Side-chain replacements in a minibinder against a clostridial ImmA/IrrE peptidase

The target was an ImmA/IrrE family metallo-endopeptidase from Clostridium, possibly a single domain of it. Its site comprised the C-terminal strands and neighbouring loops and helices, against which a 64-residue minibinder laid one strand, a loop and two helices.

Target sequence: MSNLMTYEDLLVYAQNKGLNIKEKKLKFNFKGLYKNSRILINSDIDTDIERKCILIEEIGHHETSFGNIIDYNNLNSKKQELRARRWANEKLIEIKDLICAYNYGVKNKYELADFLGVTEEFLNDTIINYRKKYGICYQIESYLIYFEPNLGILKLV

Starting binder: MSAKKVEASFFFGDGEANKFIEKVIEKAIKDIEKLEKELGKDVTIAEAIKIYKKEFEEERKANQ

Here is the predicted structure of the unmutated complex.
């Protein structure tokens, strides 16, 4: 999924998948909620970039939910949350996007998040996810990408 | 495979925090041909980094 999608584009995408999305003030500072193909996005969120990041995570719950929920305790609920977040991270930010940002000339994490069209929090979660997936580094073609202690990209010759 | 060189590098964050990974990278680039000979197969820089990082971490524990 392209990181060039706006929040509006993502809403259309989700609706075509059969999801009902509404913006509504939510209690206890919840940013988003998902249940039975319905998504709520907190109307107190200030930016479409943040709304997009919240929305893709809620879509992630839909995409990574199985039809029946095995009888769970609180630990299984945490695993479901992590699966949805991993799906969302990888849908908005692919490895090729990090390479594109490097070649574009971004110089810091703020510029990287801006280039990718995501919040810094979402970017940080994505880096953590890729660290878990690939380990401390990943090599593709002539590029070496590090995920720990900080994101780094090297061009190998 | 010839020794690989870094054409350009780009790190976010504090240079102090990056010192350990930079040391591991230098070791991997310097010694990758030796490692390939020892293992009897081709090794990517990423694979070498993972091996040498583990060795540095084990060495640190043994010295404590």
């Amino acid at each position: 999924m392209s990181n060039l999608m706006t929040y509006e584009d993502l809403l259309v995408y989700a609706q075509n998948k059969g999801l009902n999305i509404k913006e509504k003030k939510l209690k206890f500072n919840f940013k988003g909620l998902y249940k039975n193909s319905r998504i709520l996005i907190n109307s107190d969120i200030d930016t479409d970039i943040e709304r997009k990041c919240i929305l893709i995570e809620e879509i992630g719950h839909h995409e990574t939910s199985f039809g029946n929920i095995i009888d769970y305790n609180n630990l299984n609920s945490k695993k479901q949350e992590l699966r949805a977040r991993r799906w969302a991270n990888e849908k908005l930010i692919e490895i090729k996007d990090l390479i594109c940002a490097y070649n574009y000339g971004v110089k810091n994490k703020y510029e990287l998040a801006d280039f990718l069209g995501v919040t810094e929090e979402f970017l940080n979660d994505t880096i953590i996810n890729y660290r878990k997936k690939y380990g401390i580094c990943y090599q593709i073609e002539s590029y070496l990408i590090y995920f720990e202690p900080n994101l780094g990209i090297l061009k190998l010759v | 495979m010839s020794a690989k060189k870094v054409e350009a590098s780009f790190f976010f964050g504090d240079g102090e925090a990056n010192k350990f990974i930079e040391k591991v990278i230098e070791k991997a680039i310097k010694d990758i041909e030796k490692l390939e000979k020892e293992l009897g197969k081709d090794v990517t820089i990423a694979e070498a980094i993972k091996i040498y990082k583990k060795e540095f971490e084990e060495e640190r524990k043994a010295n404590q």

All structures and effects on binding were computed predictions rather than measurements. Each round altered the incumbent, the best design so far. Binder residues carry numbers up to 64, and every target residue named here has a higher number.

Round one put lysine in place of both Glu7 and Ala8, which paired with the backbone of target Lys155; Glu7 also formed a salt bridge with it. Predicted affinity hardly moved, and the incumbent stayed. The pairing survived without the salt bridge, suggesting that the charge pair contributed little.

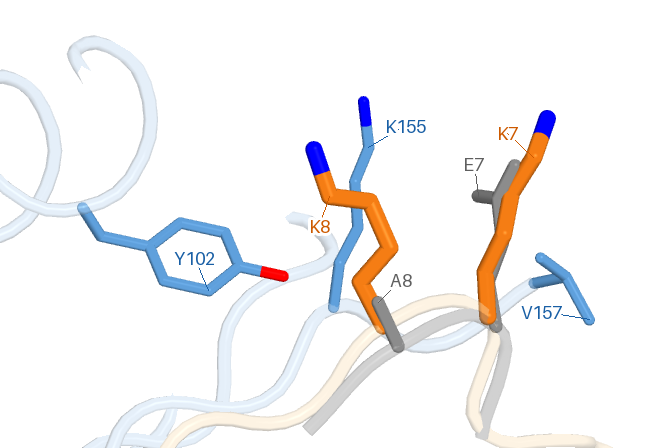
Lysines in place of Glu7 and Ala8 near Tyr102, Lys155 and Val157, with old side chains gray, new ones orange and target residues blue. Only one of the repeated predictions is pictured each time, with dashes for its possible hydrogen bonds; the text follows the consensus of the predictions, so the two can differ.

Round two tried phenylalanine in place of Lys4, which grazed Val157, glutamate in place of Ala8, and alanine in place of Lys53, which rested on Ile136. The set was predicted to be harmless but was not kept. Phe4 reached Leu156 and the Glu8 backbone bonded to Tyr102, perhaps offsetting the diminished Ile136 contact.

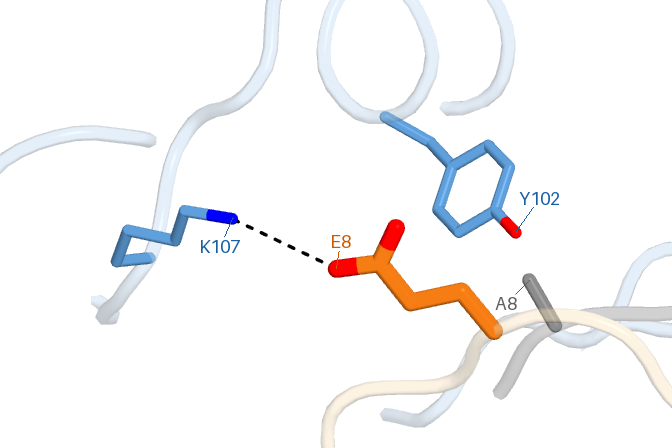
Glutamate in place of Ala8, near target Tyr102 and Lys107.

Round three introduced proline in place of Lys5 and serine in place of Ala8, both backbone partners of the target, and tryptophan in place of Phe12, which touched Leu112 and Leu151. The variant came out level in the prediction and was set aside. Ser8 bonded to Tyr102 and Trp12 spread onto Tyr102, Val106 and Ile153, so broader contact alone apparently did not suffice.

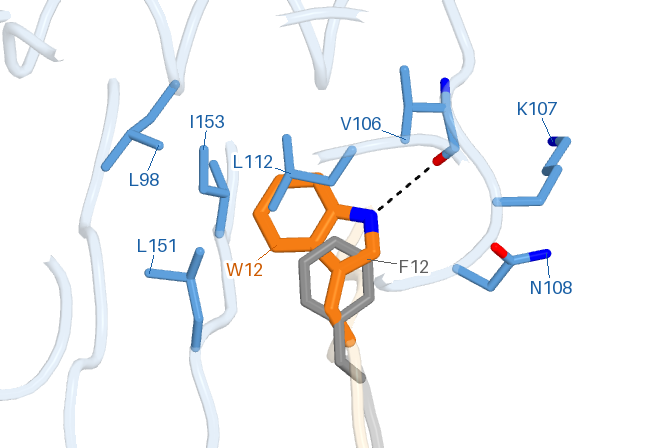
Tryptophan in place of Phe12, among target Val106, Leu112, Leu151 and Ile153.

Round four placed leucine at Ala17, which skimmed Pro149 and Asn150, with phenylalanine in place of Ile45 and tyrosine in place of Ala46, whose backbones bonded to Gln139. Predicted affinity fell. The binder could not be positioned reliably, leaving crowding by the larger side chains as only a guess.

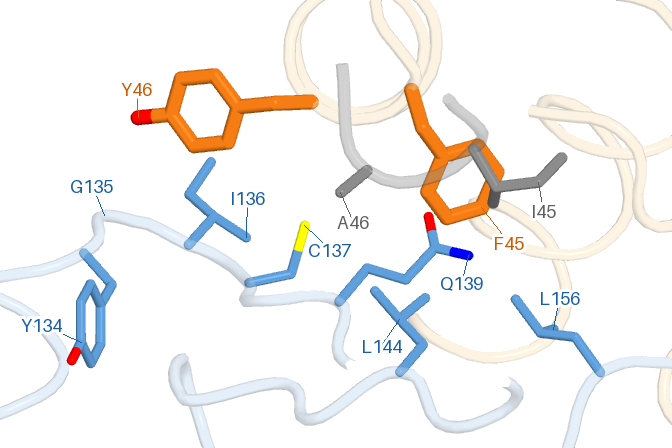
Phenylalanine and tyrosine in place of Ile45 and Ala46, near target Gln139 and Leu156.

Round five put glutamate in place of Ala8, arginine in place of Ser9 and asparagine in place of Phe10. Ser9 had touched Leu154, and Phe10 had lain against Tyr102, Val106 and Lys107. The design was predicted to bind far better and became the incumbent. Arg9 took over the backbone pairing with Ile153 and bonded to the backbones of Tyr102 and Val106, as suits a long hydrogen-bond donor. Glu8 and Asn10 bonded to Tyr146, while Phe11 gained Val106. The strand seemed to have slipped register by one residue, although no single replacement could be credited.

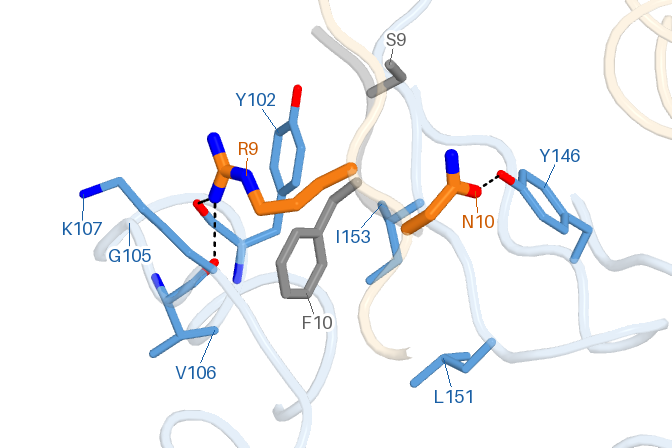
Arginine and asparagine in place of Ser9 and Phe10, near target Tyr102, Val106 and Tyr146, with the old binder laid onto the new pose.

Round six tested glycine in place of Ser2, which brushed Val157, and phenylalanine in place of Glu8, which bonded to Tyr146. The predicted effect was negative. Phe8 still touched Tyr146 and Leu154 but could not supply the hydrogen bond, and backbone pairing at Lys4 and Val6 disappeared, suggesting a frayed strand.

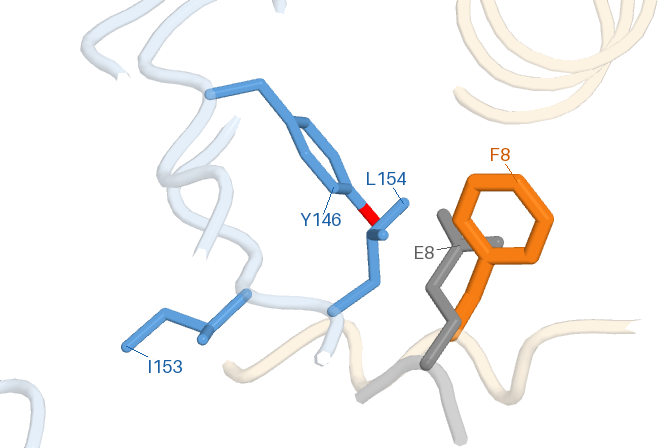
Phenylalanine in place of Glu8, beside target Tyr146 and Leu154.

Round seven combined phenylalanine in place of Lys4, now paired with Val157, alanine in place of Lys53, still on Ile136, and tyrosine in place of Phe12, which contacted Lys109, Ile127, Asn150 and Leu151. Predicted binding was essentially unchanged, and none was retained. Tyr12 kept the ring contacts and added a hydrogen bond to Asn124, possibly balancing contacts lost at the other two positions.

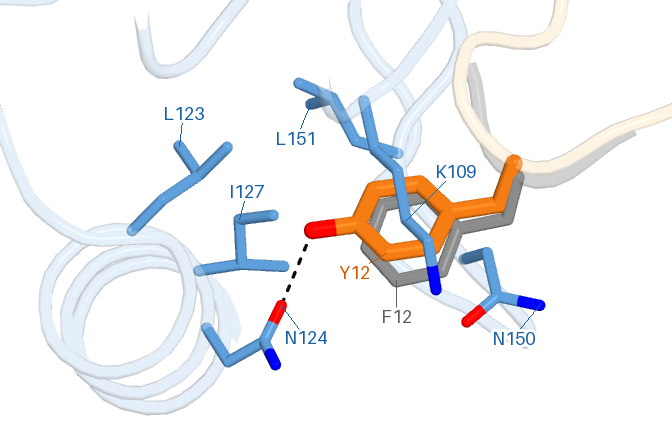
Tyrosine in place of Phe12, near target Lys109, Asn124 and Ile127.

Round eight put leucine in place of Ile49 and alanine in place of Lys50. Both old residues touched Ile136 and Cys137, and Lys50 bonded to the Tyr134 backbone. The variant came out far behind in the prediction, with no dependable binding geometry. Removing the lysine may have unmoored the second helix, though the replacements were not separated.

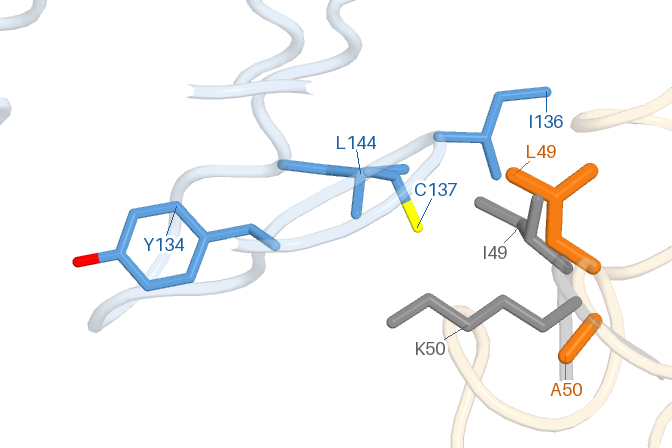
Leucine and alanine in place of Ile49 and Lys50, near target Tyr134, Ile136 and Cys137.

Round nine tried leucine in place of Ala3 and tryptophan in place of Lys4, both beside Val157, with glutamine in place of Phe12, which lay against Ile127 and Leu151. Predicted affinity fell sharply. Gln12 touched only Asn150, probably because a polar amide could not substitute for a ring on this largely nonpolar patch.

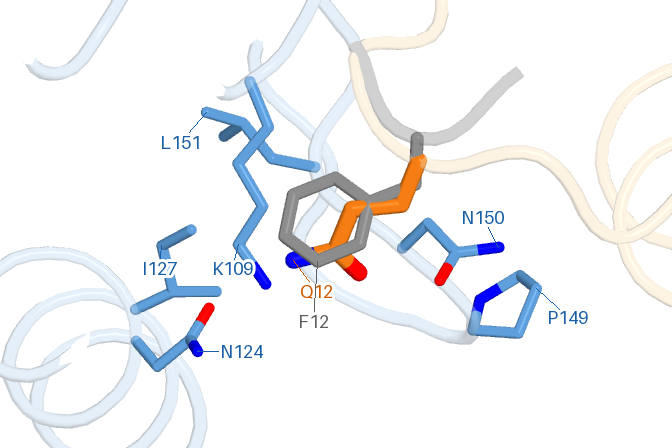
Glutamine in place of Phe12, near target Ile127, Asn150 and Leu151.

Round ten introduced tyrosine in place of both Glu8, a partner of Tyr146, and Phe11, which nestled among Val106, Asn108, Leu112, Leu151 and Ile153, plus isoleucine in place of Phe12. The combination was predicted to be very harmful. Tyr8 left Tyr146, Tyr11 contacted fewer residues, and Ile12 missed Ile127 and Leu151; any of these losses could have mattered.

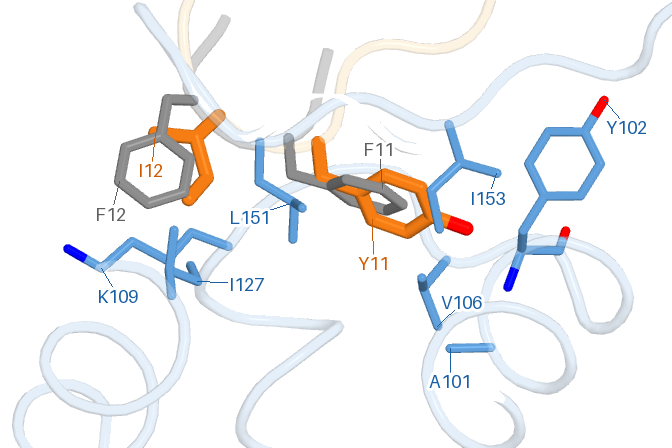
Tyrosine and isoleucine in place of Phe11 and Phe12, near target Val106, Ile127 and Leu151.

Round eleven restored serine in place of Arg9 and phenylalanine in place of Asn10, partners of Tyr102 and Tyr146 respectively, with tyrosine in place of the enclosed Phe11. This design was predicted to bind far worse. The binder shifted, Tyr11 moved out to Tyr146, and Glu8 lost its bond there, consistent with a return to the starting register.

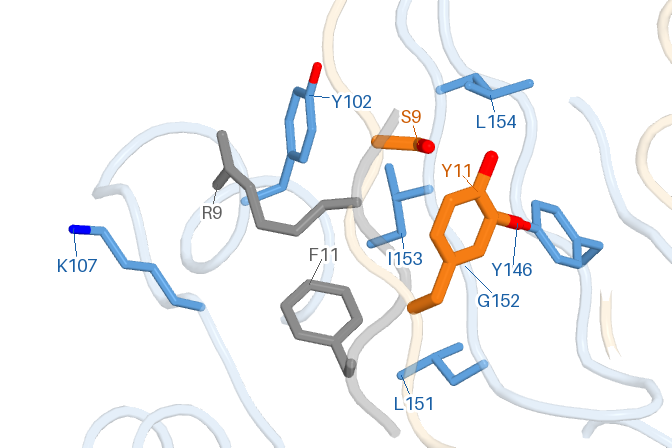
Serine and tyrosine in place of Arg9 and Phe11, near target Tyr102, Tyr146 and Leu154.

Round twelve revisited tyrosine in place of Phe12, beside Ile127, and leucine in place of Ile49, on Ile136, Cys137 and Leu144, adding phenylalanine in place of Tyr52, which lacked a lasting contact. Predicted affinity rose, and all three were carried forward. In a shifted pose, Tyr12 bonded to Asn124, Leu49 met Gln139, Ser142, Tyr143 and Leu156, and Phe52 covered Leu154 and Leu156. Since Tyr12 had brought no net gain in round seven, nonpolar repacking of the helix plausibly contributed.

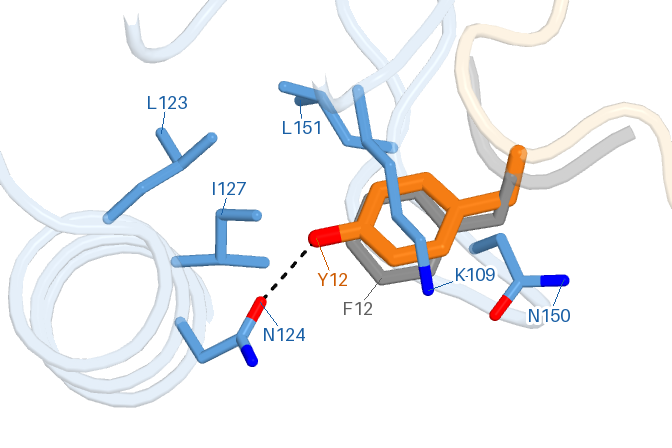
Tyrosine in place of Phe12, beside target Asn124, Ile127 and Leu151.

Round thirteen put tryptophan in place of Arg9 and leucine in place of Phe11, both against Tyr102 and Val106, and tyrosine in place of Arg60, which formed a salt bridge with Glu148. The predicted effect was strongly negative. Trp9 reached Leu112 and Ile153, apparently invading the former Phe11 pocket, while Leu11 and Tyr60 were left largely unengaged.

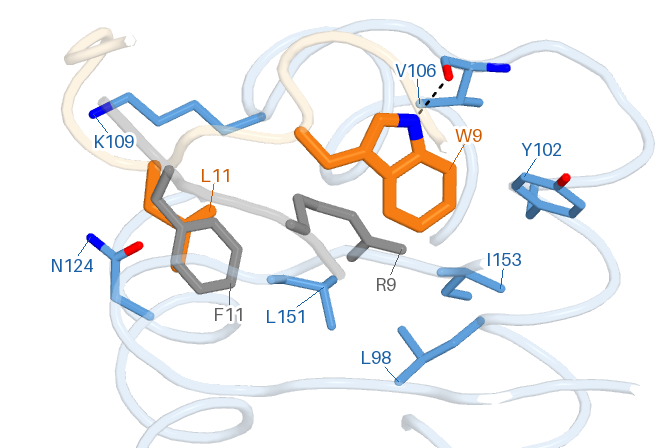
Tryptophan and leucine in place of Arg9 and Phe11, near target Tyr102, Val106 and Ile153, with the old binder laid onto the new pose.

Round fourteen tested arginine in place of Glu8 and phenylalanine in place of Tyr12, the partners of Tyr146 and Asn124. The pair came out far behind in the prediction. Both hydrogen bonds vanished, and Arg8 touched only Leu154. Because Phe12 had served well earlier, position 8 was the likelier cause.

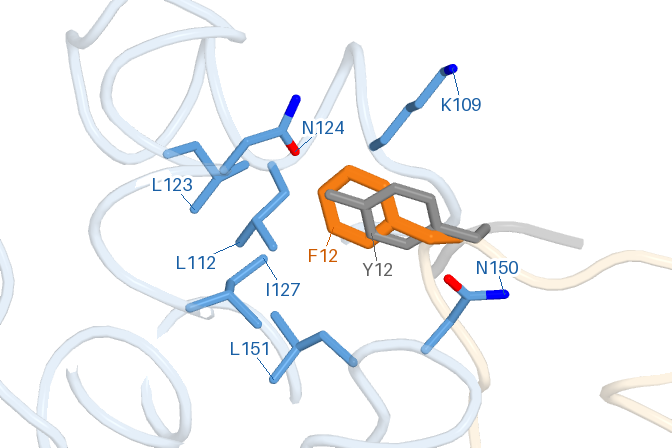
Phenylalanine in place of Tyr12, near target Leu123, Asn124 and Ile127.

Round fifteen tried valine in place of Ile21, which touched Tyr146, and histidine in place of Arg60, which met Ile136 and Glu148. These replacements were predicted to be helpful and entered the incumbent. Both kept their neighbours, the salt bridge disappeared, and Glu8 regained Leu154. These small changes did not clearly explain the gain.

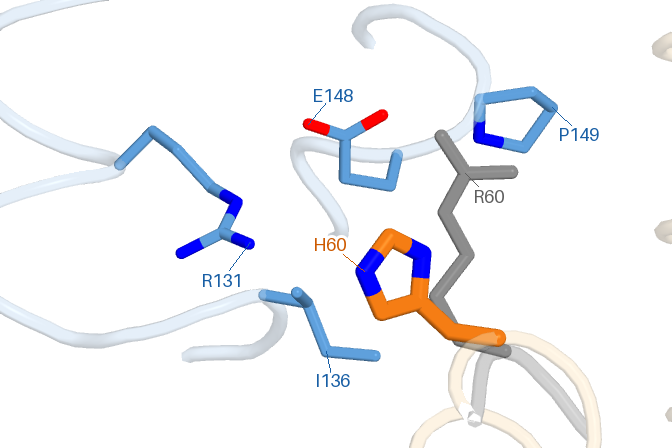
Histidine in place of Arg60, beside target Ile136 and Glu148.

Round sixteen put leucine in place of Glu8, on Tyr146, valine in place of Ile45, on Ser142 and Leu156, and tryptophan in place of Lys53, now on Cys137 and Leu144. Predicted affinity fell steeply. Val45 kept Leu156, but Leu8 lacked the Tyr146 hydrogen bond and Trp53 turned to Ile136 and Glu148, either of which might have been costly.

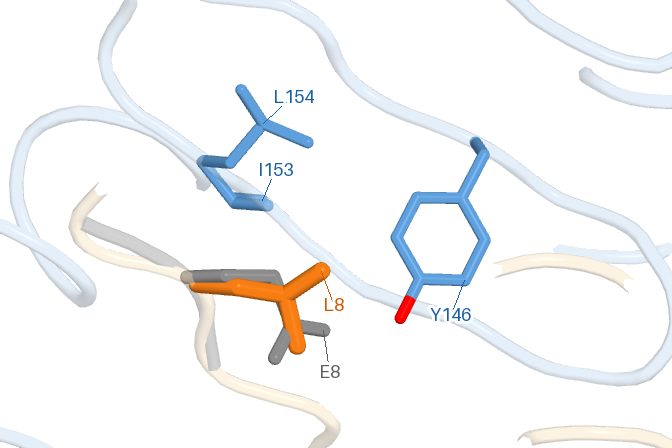
Leucine in place of Glu8, beside target Tyr146 and Leu154.

The best design came from round fifteen and was predicted to bind far better than the start. It carried Glu8, Arg9, Asn10, Tyr12, Val21, Leu49, Phe52 and His60.

Final binder: MSAKKVEERNFYGDGEANKFVEKVIEKAIKDIEKLEKELGKDVTIAEALKIFKKEFEEEHKANQ

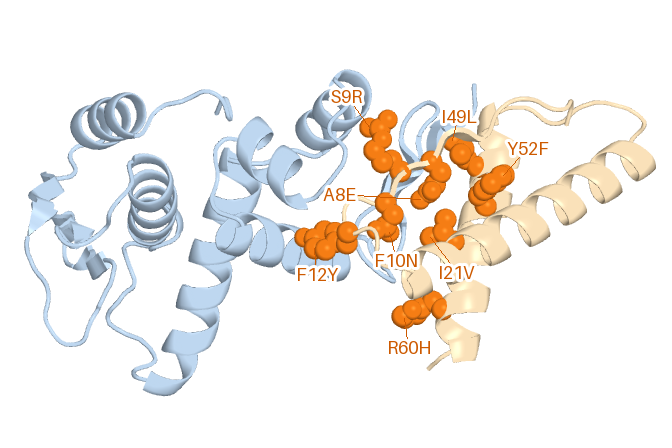
The final complex, with the target pale blue, the binder pale orange and side chains differing from the start as orange spheres.

Overall, the predictions favoured a binder strand paired with target Ile153, Lys155 and Val157, with hydrogen-bonding side chains at positions 8 and 10 facing Tyr146 and arginine at 9 reaching the backbones of Tyr102 and Val106. They preferred phenylalanine at 11, in the pocket around Leu112, and phenylalanine or tyrosine at 12, against Ile127. Nonpolar residues at 45, 49 and 52 covered the region around Leu156, whereas salt bridges from 7 and 60 appeared dispensable. Although always tested in combination, the changes they disfavoured were removing Glu8, Arg9 or Phe11 from this arrangement, losing the ring at 12, trimming Lys50, and adding bulky aromatics at 45, 46 or 53.